Mutating an antibody Fv against a PadR family transcriptional regulator

The target was a PadR family transcriptional regulator: MAIHDGDLELLLLTLLEGTERYGLDLAKELRGMTGGDVDLNAGTLYPALHRMEKRGWLTSDARPSPRGGHAMRYYRLSDEGGQALNAKRDAYRKWHTGLTERWGNR

The starting Fv, with its heavy (HC) and light (LC) chains each numbered sequentially, was: VH: QVQLVQSGAEVKKPGASVKVSCKASGYTFTRYYMHWVRQAPGQRPEWMGWIDPKSGETKYSQKFQDRVNLTRDTSASTVFMELINLRFEDTAIYYCIRNPHGAPWGQGTLVTVSS VL: EIVLTQSPLSLPVTLGQPASISCRSSQDLLDSDQNNSLNWFQQRPGQSPRRLIYKADIRDSGVPDRFSGSGSGTDFTLRISRVEAEDIGVYYCMQDLKFPLTFGQGTRLEIK

Predicted structure:
């Protein structure tokens, strides 16, 4: 199932609210959150994260791996990312309310 | 604004110890690791270790592992770096850094080891 | 540990002209998430280092767009499209693929 870039951004911002996650964890959480309908590979997930970082919504840092070897890169929202999440979530709620009121209250 | 304010310059004799403080403000202290890096005169920076201010967990460079101790006081939003058994080659500016990404470094603390 | 070798070590430049600084790594800096784990720092005289670029090509907030990073694997470049007087200082590359974090030797940028 294809996912629109705007929808992917909202999902990733949501998964990072109040927490930090590494890339593989984000992929797992996206799959779980969508009931398996979204199964992103590295070729889709990491370019999206990179674009969001260049936009200033995310930051990331490298940490030592517990087992040694390569550092693990953890992602988190910047202040700007938190503001973007709030704006997108508020917009989504207004649209949801408007649509469901017309669909359900009739 | 993110700010890291370090304690003042120190002059120490060989064999002594030094404890440098780094007070953080402008962000949630426990969300970000704190790293320590030193820079001897005319030399490249050298990484010493990090501390997770939330848990107190630390990792140290092998070079410094037996002489450096990183601690924090979460109520004061402050990290401390202690270096023991000081030698002349420990003369350097010591910096605290919130993650090695774009946040400002501390202003630096000159530690001079001389007899 | 990973060794970073910068060139040139001294870079005299005329104001308004471009400048390029090379950093070569003893190991491939591509991590398992396909990120190039290479960063660029600027140290102005008498100041703390400031990060300019991370993940090889992402400018930090507040960094002028005349600074850009490129490269992958073992060969990386920092470019200043038009050098200004405030750009005087020492530039370091740094790798965060593996701990300990390591820096290059530095490149001193000076105005001719």

All structures and binding effects here were model predictions, so experiments might show something different.

1. The first variant had serine in place of LC Asp33 and methionine in place of LC Asn35. These CDR-L1 residues had hydrogen-bonded to target Tyr46 and Tyr75, respectively. Given both mutations, the binder was predicted to bind far worse, and the starting design remained the reference. No reliable binding position emerged, so losing the tyrosine bonds was only a possible cause.

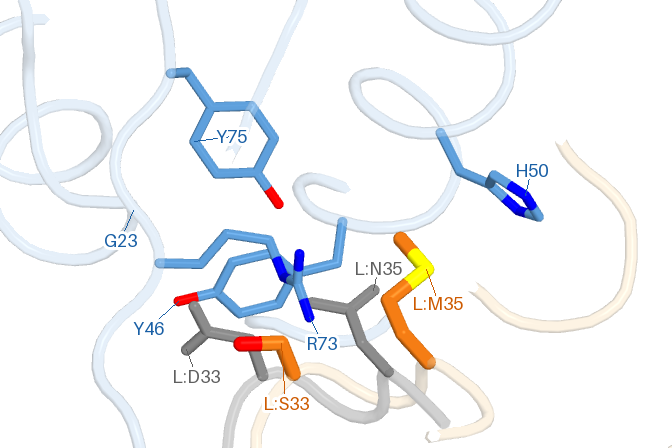
Serine at LC 33 and methionine at LC 35 near target Tyr46 and Tyr75, with old side chains gray, new ones orange and target residues blue. Dashes in these pictures mark polar contacts in a single prediction; the text goes by what most predictions agree on, which may be fewer bonds.

2. Next came threonine in place of HC Pro100, which had no consistent target contact, and methionine in place of LC Lys98, which rested against target His70. The pair appeared beneficial to predicted binding and became the reference. The threonine met target Asp61, while the methionine covered target Gly69 as well as His70. Either added contact could have helped.

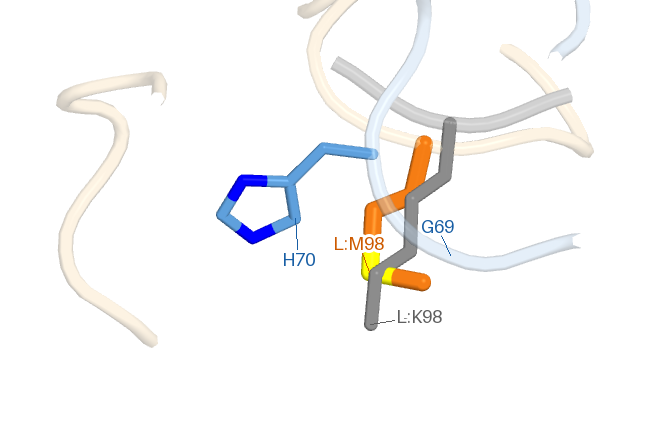
Methionine in place of LC Lys98, with target Gly69 and His70.

3. Proline went back in place of HC Thr100, which lay against target Asp61, along with alanine in place of LC Ser37, which had no regular target partner. The variant behaved as a compromised binder in the model and was dropped. Proline still reached Asp61, but neighboring HC His101 lost target Thr59, suggesting a change in how CDR-H3 sat.

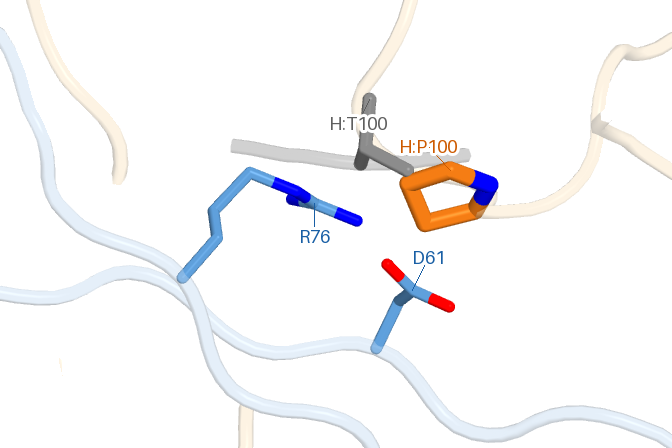
Proline in place of HC Thr100, with target Asp61 and Arg76.

4. This variant put arginine in place of HC Lys59, which had no lasting target contact, and alanine in place of LC Asn35, the hydrogen-bond partner of target Tyr75. With these mutations the binder was expected to bind better, and both were kept. The arginine grazed target Ser65 and Gly68, the alanine met target Arg73, and LC Asp33 settled against Tyr75, although HC Thr100 loosened from target Asp61. A smaller residue may have let CDR-L1 fit closer, but neither mutation was tested alone.

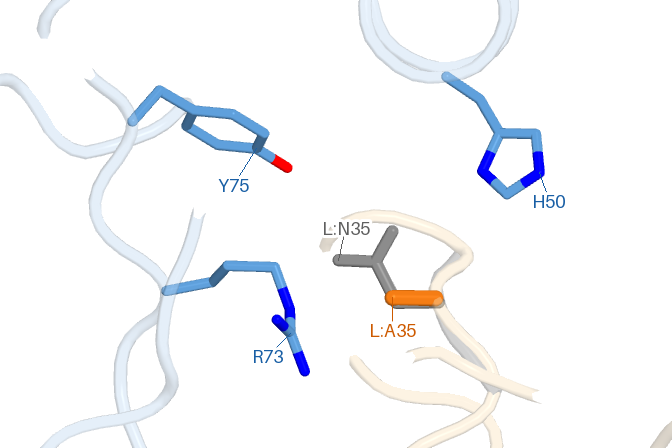
Alanine in place of LC Asn35, with target His50, Arg73 and Tyr75.

5. Alanine in place of LC Ser37, which now brushed target Arg73, was tried by itself. It appeared inconsequential for predicted binding and was not kept. Alanine brushed Arg73 too, and HC Thr100 regained target Asp61. The hydroxyl seemed dispensable, pointing to the proline as the likelier problem in variant 3.

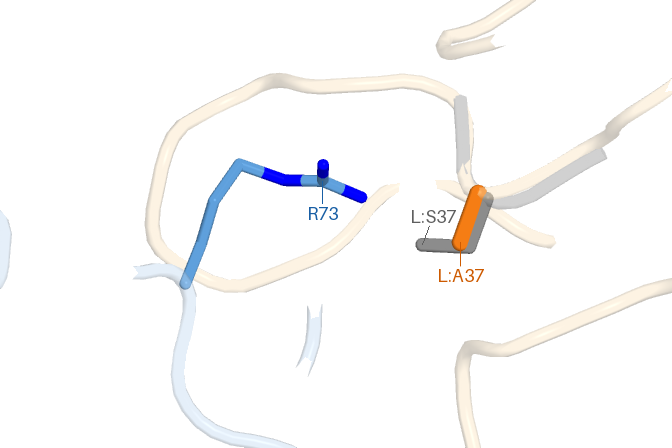
Alanine in place of LC Ser37, with target Arg73.

6. Lysine returned in place of LC Met98, which lay across target Gly69 and His70. This variant was modelled as a weaker binder, so methionine stayed. Lysine held only His70, and HC His101 lost target Thr59. An uncharged, hydrophobic side chain probably suited this target loop better, since glycine leaves the backbone open to close approach.

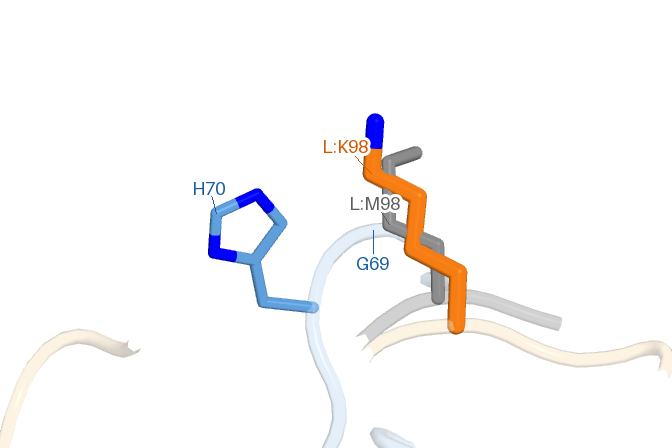
Lysine in place of LC Met98, with target Gly69 and His70.

7. Glutamine went in place of LC Asp57 and tryptophan in place of LC Phe99. The aspartate had a hydrogen bond to target His50 and a salt bridge to target Lys54, while the phenylalanine leaned on target Arg63 and Pro64. So altered, the binder was predicted to bind far worse, and the reference stood. Glutamine found no stable partner. Tryptophan kept the old contacts, but the Fv shifted and HC Trp50 left Pro64. Lost charge, added bulk or both may have moved it.

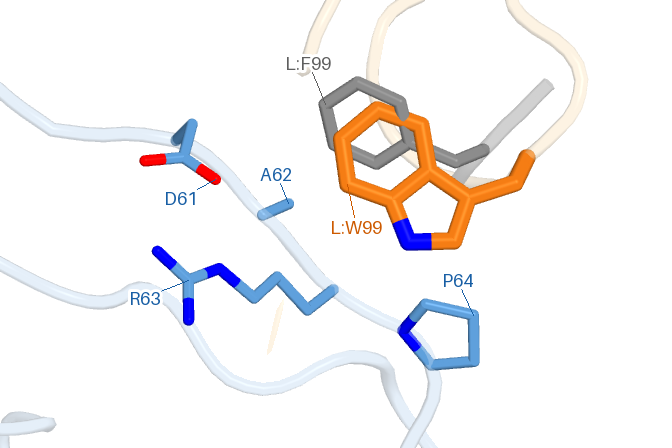
Tryptophan in place of LC Phe99 near target Arg63 and Pro64, with the old binder overlaid on the new pose.

8. The next pair was threonine in place of HC His101, which sat on target Thr59, and phenylalanine in place of LC Ser32, which skimmed target Tyr46. It appeared detrimental to computed binding and was discarded. The phenylalanine reached target His70 and LC Ser37 bonded to target Arg73, but the threonine did not hold Thr59, and LC Gln34 lost Tyr46. Those losses presumably outweighed the gains.

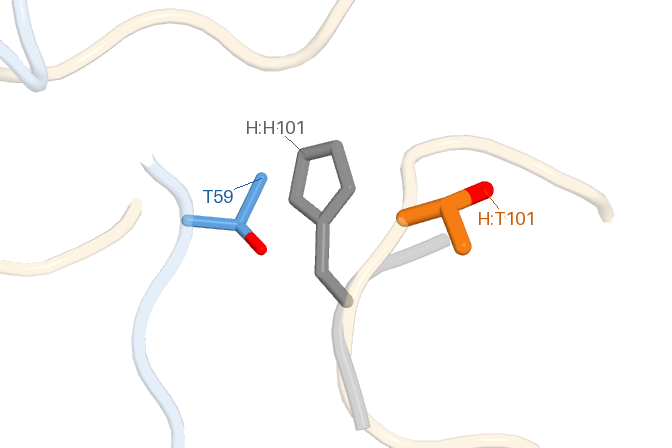
Threonine in place of HC His101, with target Thr59.

9. Isoleucine in place of HC Thr100, then only lightly touching target Asp61, was combined with asparagine in place of LC Asp96, which contacted target Ala62. The variant behaved as a severely compromised binder in the prediction and was dropped. Isoleucine made no lasting contact, asparagine only grazed target Ala62, Ala71 and Arg73, and HC His101 lost target Thr59. Removing a negative charge near Arg73, its salt-bridge partner in the starting design, was a plausible cause, though the isoleucine could have contributed.

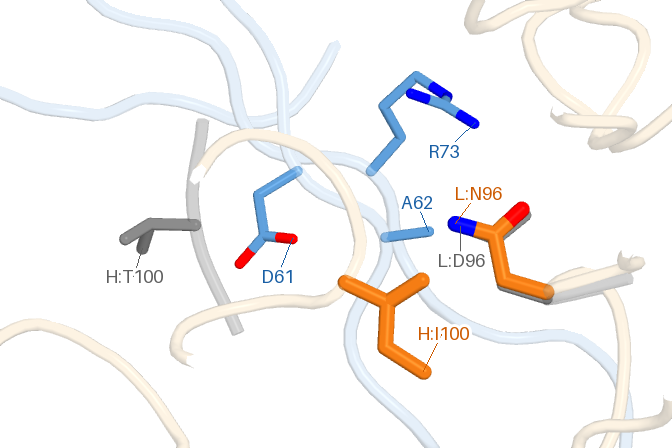
Asparagine at LC 96 and isoleucine at HC 100, with target Asp61, Ala62 and Arg73.

10. Aspartate went in place of LC Lys55, a CDR-L2 residue that formed a salt bridge with target Glu53 and lay against the like-charged target Arg73. With this mutation the binder was expected to bind far worse, so lysine stayed. The Fv could not be placed with confidence. Setting an acid beside Glu53 probably cost more than any attraction to Arg73 could repay.

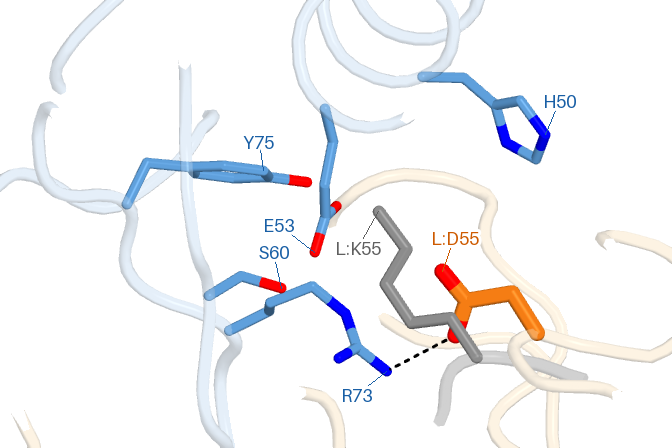
Aspartate in place of LC Lys55, with target Glu53 and Arg73.

11. Serine was tried in place of HC Arg31, which paired with target Glu20 but also sat near the positive target Arg76. The mutation appeared to make little difference to predicted binding and was not adopted. Serine brushed target Arg63, and HC Thr100 closed onto target Asp61. Losing an attraction and a repulsion together may have evened out.

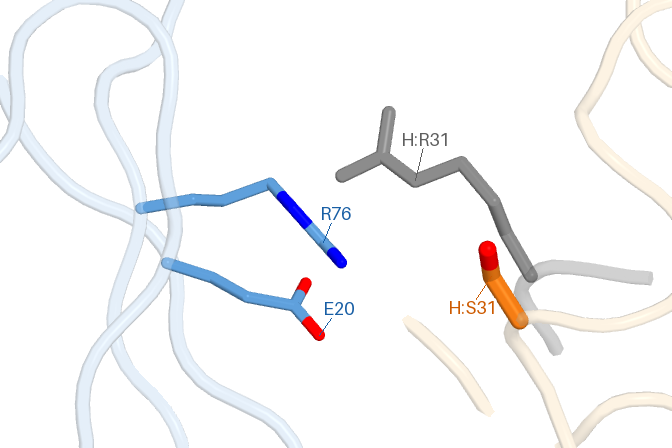
Serine in place of HC Arg31, with target Glu20 and Arg76.

12. This variant had methionine in place of HC Asn99, which hydrogen-bonded to the backbone of target Ala62. It was modelled as roughly equivalent to the reference, which was retained. Methionine only skimmed target Asp61, and LC Tyr54 eased off target Glu53. New contacts from HC Tyr32 to target Glu20 and from HC Thr100 to Asp61 perhaps compensated.

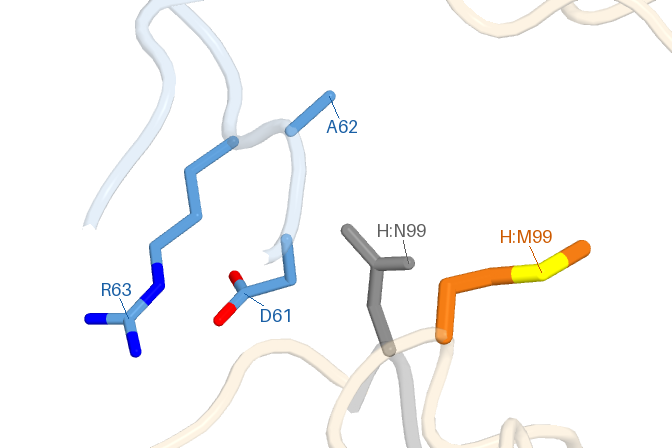
Methionine in place of HC Asn99, with target Asp61, Ala62 and Arg63.

13. Tyrosine went in place of LC Lys55, the partner of target Glu53, and lysine in place of LC Phe99, which rested on target Arg63 and Pro64. Given both, the binder was predicted to bind far worse, and neither was kept. With no trustworthy pose, contacts could not explain the result. Losing the salt bridge and bringing a positive charge toward Arg63 were both reasonable suspects.

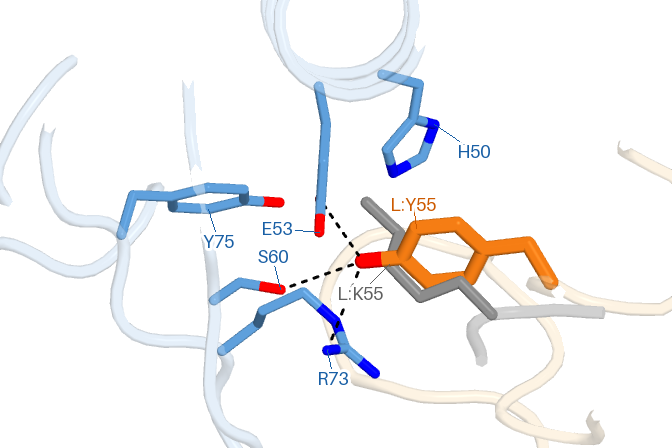
Tyrosine in place of LC Lys55, with target Glu53 and Arg73.

14. Proline was put in place of HC His101, the CDR-H3 residue against target Thr59. It appeared beneficial to modelled binding, and this variant became the reference. Proline kept Thr59, while HC Asn99 settled on target Asp61 and HC Thr100 on target Ser60 and Asp61. Because proline restricts the backbone, it may have held the loop in a shape that matched this target strand.

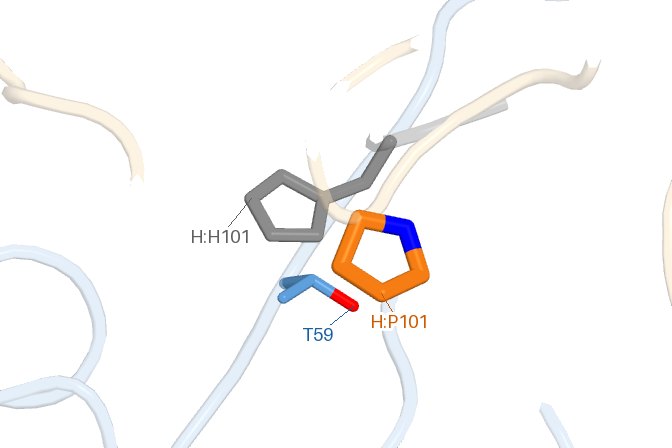
Proline in place of HC His101, with target Thr59.

15. Serine then went in place of HC Pro101, which touched target Thr59. The variant behaved as a poorer binder in the model, so proline stayed. Serine had no consistent contact. HC Arg31 traded target Arg76 for Glu20, and HC Tyr33 slid from target Arg63 to Pro64. Like threonine earlier, a small polar residue seemed unable to hold Thr59 as the rings had.

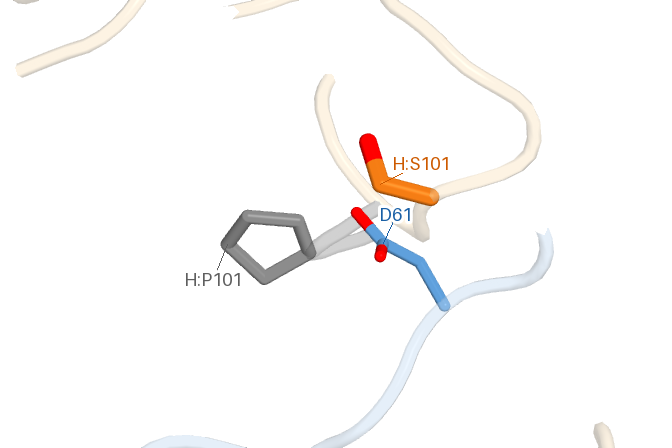
Serine in place of HC Pro101 near target Asp61, with the old binder overlaid on the new pose.

16. Asparagine in place of LC Ser37, which grazed target Arg73, came with phenylalanine in place of LC Tyr54, a framework residue hydrogen-bonded to target Glu53. The pair appeared detrimental to predicted binding and was set aside. Asparagine still grazed Arg73, but phenylalanine only brushed target Lys54. The Fv shifted, pulling HC Tyr32 off target Arg76 and HC Trp50 off target Pro64. The missing tyrosine hydroxyl was a likely factor, although it was not isolated.

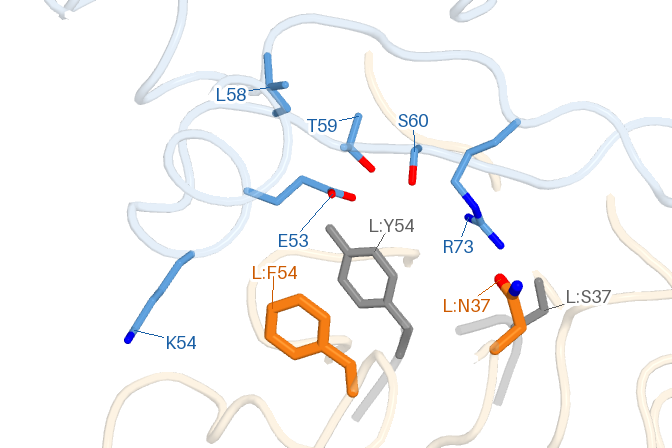
Phenylalanine at LC 54 and asparagine at LC 37, with target Glu53, Lys54 and Arg73.

17. Leucine went in place of LC Asp57, which bonded to target His50 and paired with target Lys54. With leucine there, the binder was expected to bind worse, and the reference was unchanged. Leucine engaged neither residue, and the Fv moved, gaining bonds from HC Thr28 to target Asp79 but losing aromatic contacts with target Arg76 and Pro64. Together with the glutamine in variant 7, this suggested that the carboxylate helped anchor CDR-L2 on the target helix.

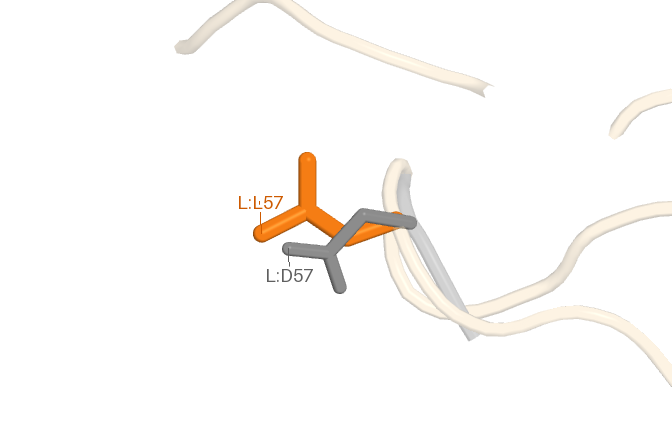
Leucine in place of LC Asp57, with the old binder overlaid on the new pose.

The best design overall was variant 14, predicted to bind far better than the start and with a confidently modelled interface. It carried HC Arg59, Thr100 and Pro101, plus LC Ala35 and Met98: VH: QVQLVQSGAEVKKPGASVKVSCKASGYTFTRYYMHWVRQAPGQRPEWMGWIDPKSGETRYSQKFQDRVNLTRDTSASTVFMELINLRFEDTAIYYCIRNTPGAPWGQGTLVTVSS VL: EIVLTQSPLSLPVTLGQPASISCRSSQDLLDSDQANSLNWFQQRPGQSPRRLIYKADIRDSGVPDRFSGSGSGTDFTLRISRVEAEDIGVYYCMQDLMFPLTFGQGTRLEIK

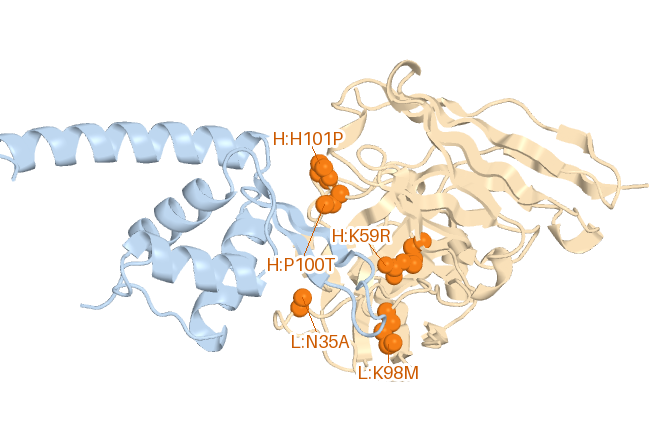
The final complex, with the target pale blue, the binder pale orange and side chains that differ from the start as orange spheres.

On the target helix bearing His50, Glu53 and Lys54, the predictions favored matched charges and hydrogen bonds. That meant a positive side chain at LC 55, an acid at LC 57 and probably the tyrosine hydroxyl at LC 54. Near target Arg73 they favored an acid at LC 96 and a small residue at LC 35, though that evidence came from paired mutations.

Along the target strand from Thr59 to Asp61, shape seemed to matter more, with threonine at HC 100 and proline at HC 101 preferred. The following target loop favored hydrophobic partners: methionine at LC 98 for Gly69 and His70, and apparently LC Phe99 and HC Trp50 around Pro64.

The predictions argued against reversing or removing the CDR-L2 charges, putting a small polar residue at HC 101, or restoring lysine at LC 98. LC 37, HC 31 and HC 99 each tolerated the single mutation tried, but offered no predicted gain.